Designing a minibinder against an Arm DNA-binding domain-containing protein

A binder at this site had to cover a broad stretch of aromatic and aliphatic side chains while also accommodating charged residues and backbone polar groups. Burying nonpolar surface generally pays, but a polar group that loses its water needs a new partner. The target was an Arm DNA-binding domain-containing protein from Vibrionaceae, and the binder was a helical protein of 91 residues.

Target sequence: MSLTDRQLNLISKQDTYDGKAEISDGEGLVVRITPQAKIYFHYRCRFNKKSLRIRIGKYPVTSLKEARRKHKLMMELRESGRNPNIAITGELEFITLDDCVAYWLKHYVPQLKAGTQALYRSFAKNYLIGAFPERNVLFVKEDRASQLENGCSG

Starting binder: HKSADELIEEMREQLEKVKDNEEAKKAYDEIVDAAKNAHTFKEFMEAMHRQPFVMDRLRRLAKKDPEAKKLYDIADKAMKQMVEEFLDANQ

The predicted pose of the binder on its target:
Amino acid sequence: MSLTDRQLNLISKQDTYDGKAEISDGEGLVVRITPQAKIYFHYRCRFNKKSLRIRIGKYPVTSLKEARRKHKLMMELRESGRNPNIAITGELEFITLDDCVAYWLKHYVPQLKAGTQALYRSFAKNYLIGAFPERNVLFVKEDRASQLENGCSG
Amino acid sequence: HKSADELIEEMREQLEKVKDNEEAKKAYDEIVDAAKNAHTFKEFMEAMHRQPFVMDRLRRLAKKDPEAKKLYDIADKAMKQMVEEFLDANQ
Repeated sequence: MSLTDRQLNLISKQDTYDGKAEISDGEGLVVRITPQAKIYFHYRCRFNKKSLRIRIGKYPVTSLKEARRKHKLMMELRESGRNPNIAITGELEFITLDDCVAYWLKHYVPQLKAGTQALYRSFAKNYLIGAFPERNVLFVKEDRASQLENGCSG
Repeated sequence: HKSADELIEEMREQLEKVKDNEEAKKAYDEIVDAAKNAHTFKEFMEAMHRQPFVMDRLRRLAKKDPEAKKLYDIADKAMKQMVEEFLDANQ
């Protein structure tokens, strides 16, 4: 059973709370709720044979949507063999597909041969730029440059 | 509407009608590979560096063969759908 914004909002308005101290949203994402009705998002997982519990944030400053986005990043970090705590201690940023493409076109593509530049610019125009203007990808800032530049061998 | 997988199956069917099947198959295989393996943002960006050449190959074939033009038109739709599905999965 998944959490809802309504459920969290109703709990957050109480002076005291006597329900379940921990409620799962699935895949290790949980809320911890204190007797004073304070609501904290955590990620529970195993990493390098240790049990981890990583605090994501406090509701409502951290929204349920934001907590779920960080949780997905933390799972991806864990699956790649990296400590999920990086999603909290590392500098995160929102980046749109358009921002990624703009970086790519400004910093990477000009280094290519003219014919190759034309192919990349045409592809970006046809499939990437402006196609999904409201879509965001959340990732660790240090990984952004590496990910955008990895296609040099194409 | 049609999913990326459904459009890729349409590409497979159309591929059989293309005169220069070997080059068209190479392009098809690259699109299938991207669809199967581009799950993370890193994998997606790596695939993006290959796809401009793939689409250029299909576009060049399309100038010579009406059946390759039909294949290119399906691939165009598949590419758009693949980007959208990737973004939906990673939003």

All structures and outcomes here were predicted by computer, and none was tested in the lab. The starting binder met the target mainly through helices 3 and 4. Each trial was made on the running best and compared with it, and edits were carried forward only when the variant came out ahead.

Trial 1 paired H49F in helix 3 with L87Y in helix 4 and was predicted to be about neutral, so the starting design stayed. F49 kept the backbone hydrogen bond to the target's Y120 but traded packing against W104 and G151 for Y108 and Y120. Y87 retained the target's L97 and lost F132 and R135. The whole binder also shifted, making either edit hard to judge.

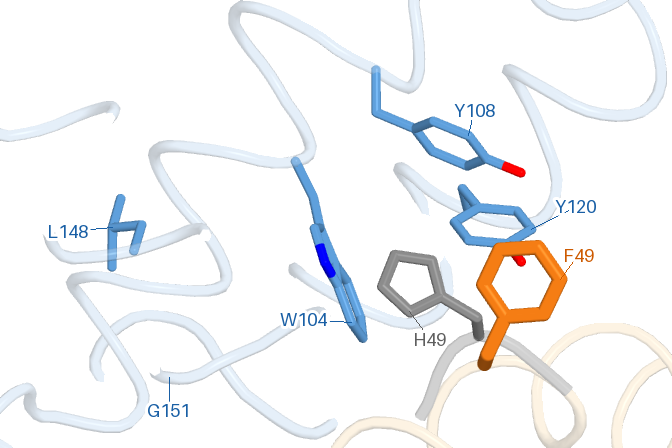
H49F near target W104, Y108, Y120 and G151, with the old side chain gray, the new one orange and target residues blue. The close-ups each come from a single predicted structure, whose polar contacts are dashed; the text counts only contacts that most of the models share.

Trial 2 combined Q51L, E85Q, A89M and Q91D. Predicted binding was stronger, and all four were kept. In helix 3, L51 lay against the target's F123 as glutamine had, plausibly a better match for a nonpolar ring. In helix 4, position 85 still had no lasting contact, while M89 made a backbone hydrogen bond to the target's K72, which alanine had only grazed. The terminal residue, now D91, lost its contact with target R135. No single edit could be credited.

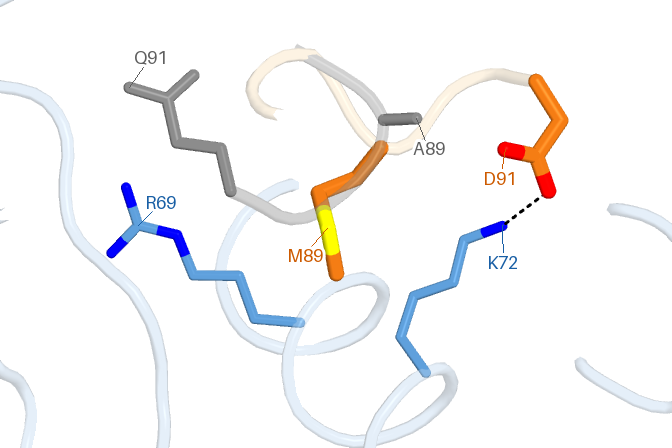
Q91D and A89M near target R69 and K72, with the old binder laid onto the new pose.

Trial 3, D56Y in helix 3, was computed to be favorable and was carried forward. Both side chains rested on the target's L119, but a ring probably suited that leucine better than a carboxylate, which is costly to remove from water. Elsewhere, the backbone of binder N90 gained a hydrogen bond to that of target L138.

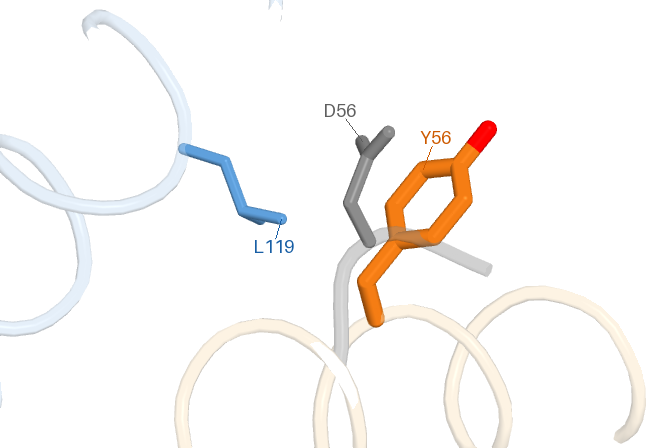
D56Y beside the target's L119.

With K42S and E46Q in trial 4, computed binding went up, and both helix 3 edits stayed. K42 had leaned on the target's G151, whereas S42 hydrogen-bonded to target E76 through both backbone and side chain. Binder T40 also bonded to that glutamate. Position 46, previously without a stable partner, formed a hydrogen bond to the backbone of target S153. Small hydroxyl residues near the start of a helix can cradle a carboxylate, though either edit might have supplied the gain.

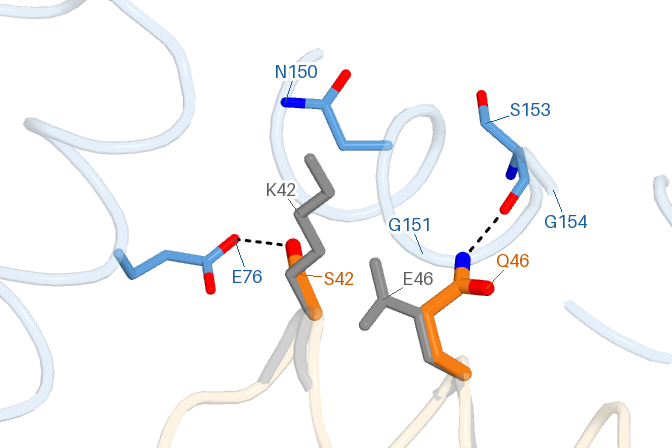
K42S and E46Q with target E76, G151 and S153.

Trial 5 restored two original residues through S42K and D91Q, and predicted binding was much weaker. Lysine only brushed the target's E76, giving up serine's hydrogen bonds. In the running best, D91 had by now formed a salt bridge with target R135 and a hydrogen bond to the N136 backbone. Glutamine lost both, keeping just a backbone bond to target R69. Either set of polar losses could have mattered.

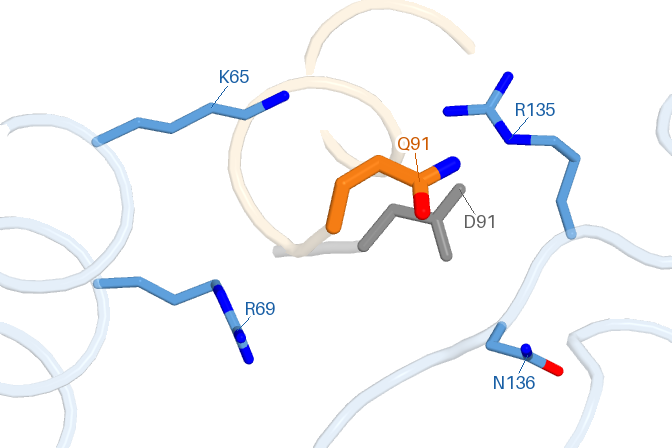
D91Q among the target's R69, R135 and N136.

Trial 6 put M45Y and H49D into helix 3, a pair predicted to be strongly deleterious. M45 had covered the target's W104 and G151, while H49 had hydrogen-bonded to W104 and the G151 backbone and touched Y108 and C152. The variant could not be placed reliably, so its contacts were unknown. Extra bulk or a negative charge beside the tryptophan may have been responsible.

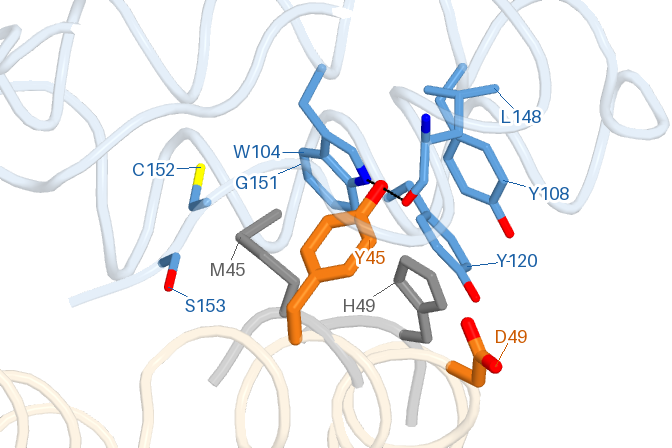
H49D and M45Y near target W104, Y108, G151 and C152.

In trial 7, H49Y with F53K underperformed the running best in silico. Y49 still reached the target's Y108 but lacked histidine's hydrogen bonds to W104 and G151. A helical turn away, K53 lay against target Y120, where phenylalanine had been on L119. The effects of lost polar bonds and altered packing could not be separated.

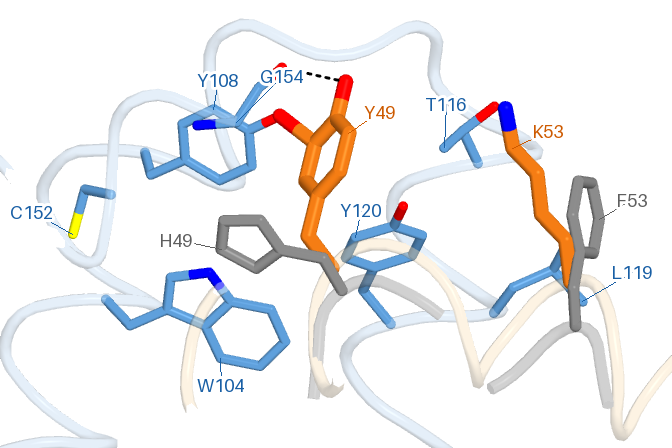
H49Y and F53K with target W104, Y108, L119 and Y120.

Trial 8 made A35L and K36N in helix 2. The pair was predicted to be beneficial and joined the running best. Neither position held a stable contact with the target before or after. Elsewhere, binder F44 gained packing against target L97 and binder Q46 lost its bond to target S153, among other changes. The contacts offered no clear explanation, and the effect was presumably indirect.

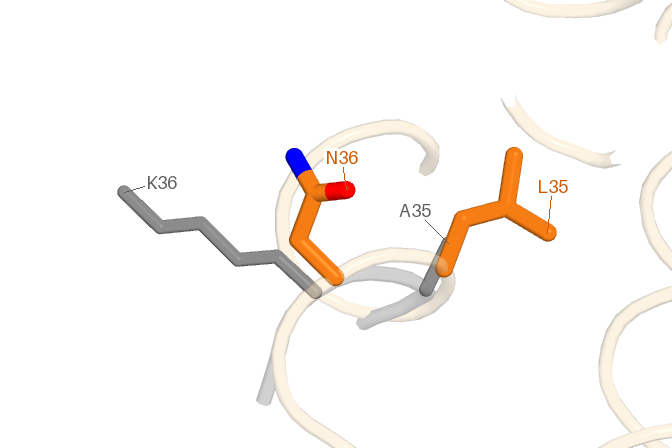
A35L and K36N, with no target residue near enough to draw.

Trial 9 brought in F44L and L87M, and computed binding went down sharply. The smaller L44 no longer reached the target's L97. M87 preserved leucine's contacts and added target V137, but binder T40 lost its hold on target M75 and E76. A loosening around the start of helix 3 was one possible cause, although neither edit was tested alone.

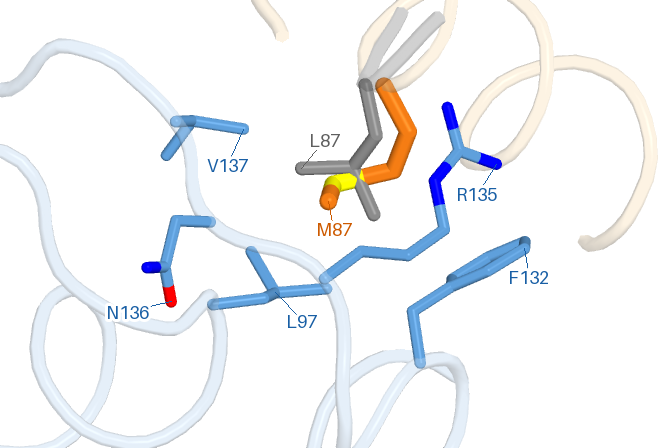
L87M beside target L97, F132, R135 and V137.

S42I and F44V, in trial 10, were computed to be highly unfavorable. No dependable bound arrangement emerged. Isoleucine had no hydroxyl to offer the target's E76, and valine was much shorter than the ring that had met target L97. Both are also branched at the beta carbon, which can fit awkwardly in a helix.

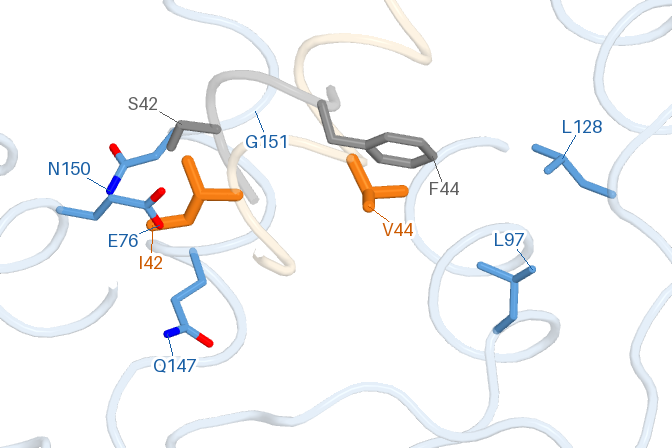
S42I and F44V near the target's E76, L97 and L128.

Trial 11 changed one residue, F53Y, and outperformed the running best in silico, taking its place. F53 had by then been touching the target's T116, L119 and Y120, whereas tyrosine kept only L119. The contacts did not account for the gain. Perhaps the hydroxyl suited a partly exposed position while the ring still covered the leucine.

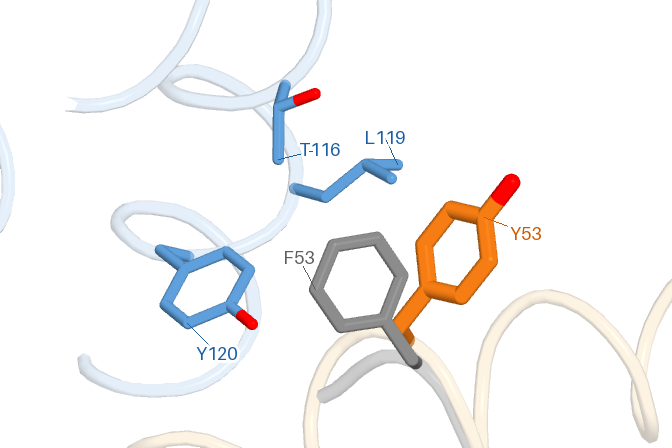
F53Y alongside target T116, L119 and Y120.

For trial 12, R50W with V83R, predicted binding was far weaker. R50 in helix 3 had only skimmed the target's Y120, while V83 in helix 4 had nestled against L128 and F132. The variant's placement was too uncertain to read contacts from. A long, charged arginine in that nonpolar patch was a likely problem, though the bulky tryptophan could have contributed.

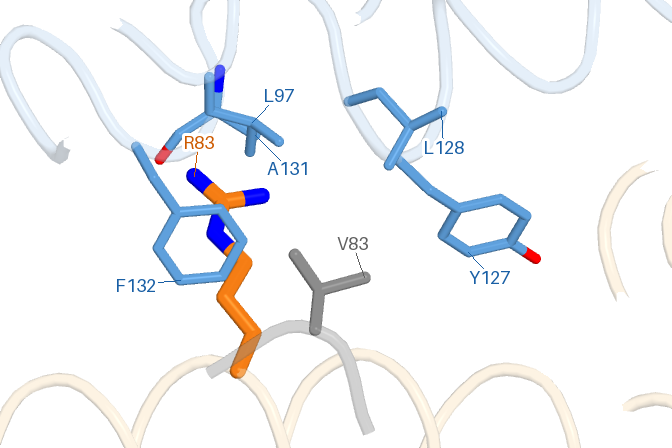
V83R near target L128 and F132, with the variant laid onto the earlier design's pose.

Trial 13 introduced D76L and L87I in helix 4 and was predicted to be severely deleterious. Binder D76 had hydrogen-bonded to the target's Y127, which a leucine side chain cannot do. L87 had fitted against target L97, F132 and R135, where isoleucine would present a different shape. Without a trustworthy model of the complex, both explanations remained guesses.

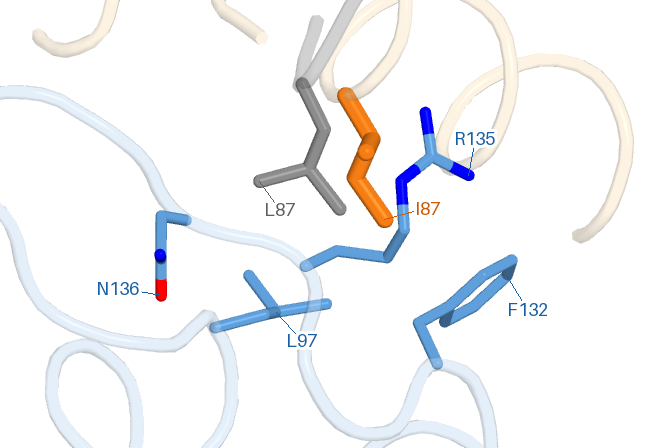
L87I with the target's L97, F132 and R135.

Trial 14 was M48F alone, in helix 3, and computed binding dropped steeply. Phenylalanine touched the same target residues as methionine: W104, F123 and L128. Farther off, binder H39 lost target K72, and binder F41 lost target G151 and C152. This suggested that a flexible chain fitted among those side chains, while a rigid ring nudged the helix out of position.

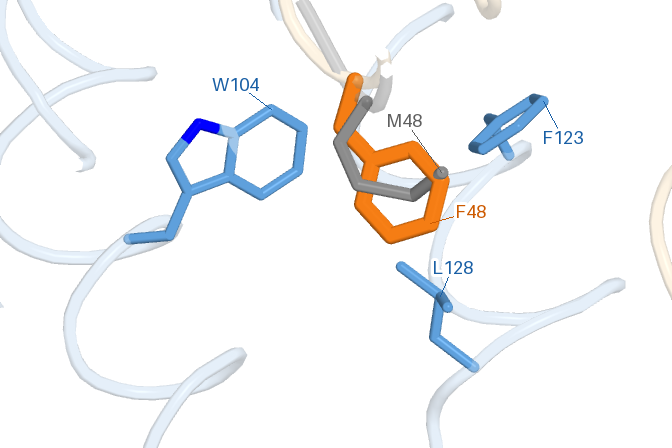
M48F among target W104, F123 and L128.

Trial 15 combined V83L and M89A in helix 4 and underperformed badly in silico. Valine had sat against the target's L128 and F132, and methionine against its K72. The variant gave no reliable binding geometry. Leucine may have crowded the first site, or alanine may have left the second uncovered.

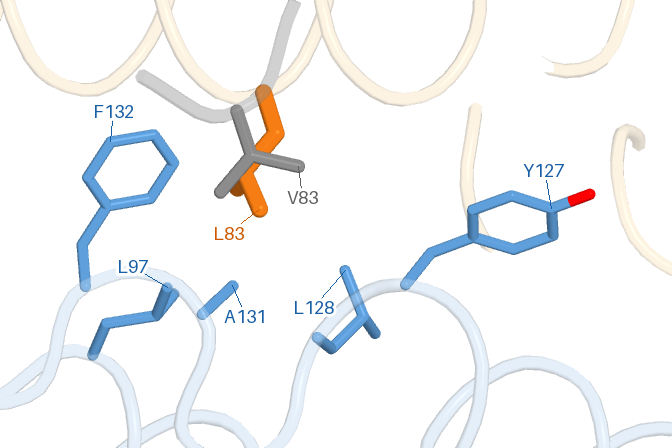
V83L next to target Y127, L128 and F132.

In trial 16, H49Y by itself was computed to be very unfavorable. Tyrosine still lay against the target's W104 and Y108 and kept the backbone bond to Y120, but lost the hydrogen bond that histidine now made to the C152 backbone. Binder H39 and T40 also lost packing on target K72 and M75. Histidine's size and polarity seemed to suit this arrangement. The neutral result with H49F had come in an earlier design, with a second edit and a shifted binder.

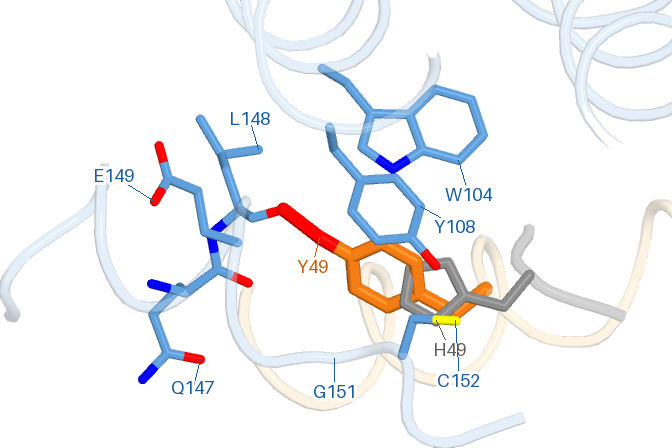
H49Y near the target's W104, Y108, G151 and C152.

Trial 17, Y53N, gave weaker predicted binding. Tyrosine had rested on the target's L119, whereas asparagine made only glancing contact with L119 and Y120. Alongside the phenylalanine and lysine variants, this suggested that a polar group helped here only when it came with a ring.

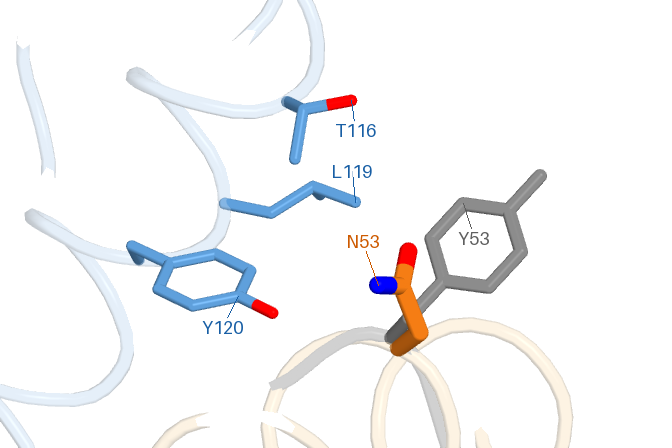
Y53N beside target T116, L119 and Y120.

Trial 18 joined M45I with L87Y, and computed binding went down by a wide margin. I45 touched the target's L148 in place of methionine's W104, G151 and C152. Y87 kept leucine's packing and added target V137 but lost the backbone hydrogen bond to R135. Since L87Y had once been part of a neutral pair, suspicion fell on M45I, but the different backgrounds left that unproven.

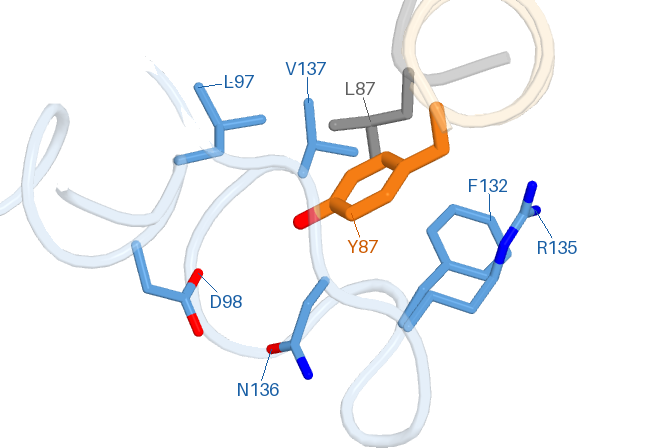
L87Y with target L97, F132, R135 and V137.

The overall best was the design from trial 11, carrying A35L, K36N, K42S, E46Q, Q51L, F53Y, D56Y, E85Q, A89M and Q91D. Its predicted binding was far stronger than that of the starting design, and its interface was modelled with confidence.

Final binder: HKSADELIEEMREQLEKVKDNEEAKKAYDEIVDALNNAHTFSEFMQAMHRLPYVMYRLRRLAKKDPEAKKLYDIADKAMKQMVEQFLDMND

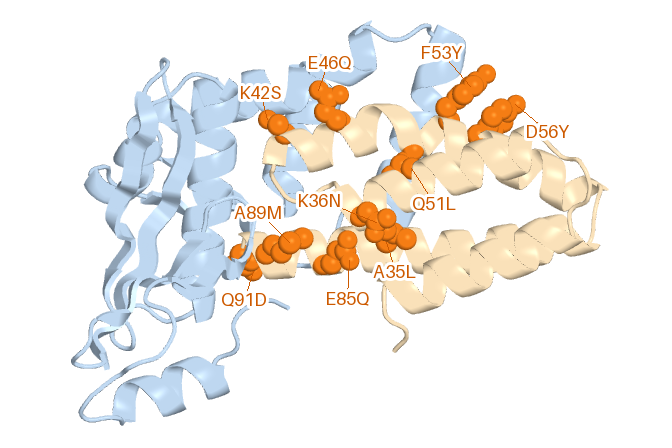
The final complex, with the target pale blue, the binder pale orange and side chains that differ from the start as orange spheres.

Taken together, the predictions favored a closely fitted nonpolar core. On helix 3, that meant aromatic F41 against target C100, V137 and L148, aromatic F44 against target L97, and flexible methionines at 45 and 48 around target W104, with a compact, hydrogen-bonding histidine at 49. Tyrosines at binder positions 53 and 56 covered target L119. On helix 4, a small valine at 83 and a leucine at 87 met the target's L97, L128 and F132. The evidence was clearest at 48, 49, 53 and 56, where single edits were tested.

Around that core, the predictions favored designs with matched polar partners: binder S42 for target E76, binder D76 for target Y127, and binder D88 and D91 for target R135. They argued against phenylalanine at 48, tyrosine at 49 and removing the ring at 53. Less directly, they also disfavored long or nonpolar side chains at 42, smaller ones at 44, and larger or charged ones at 83. Even swaps between nonpolar residues often fared poorly, so shape appeared to matter as much as hydrophobicity.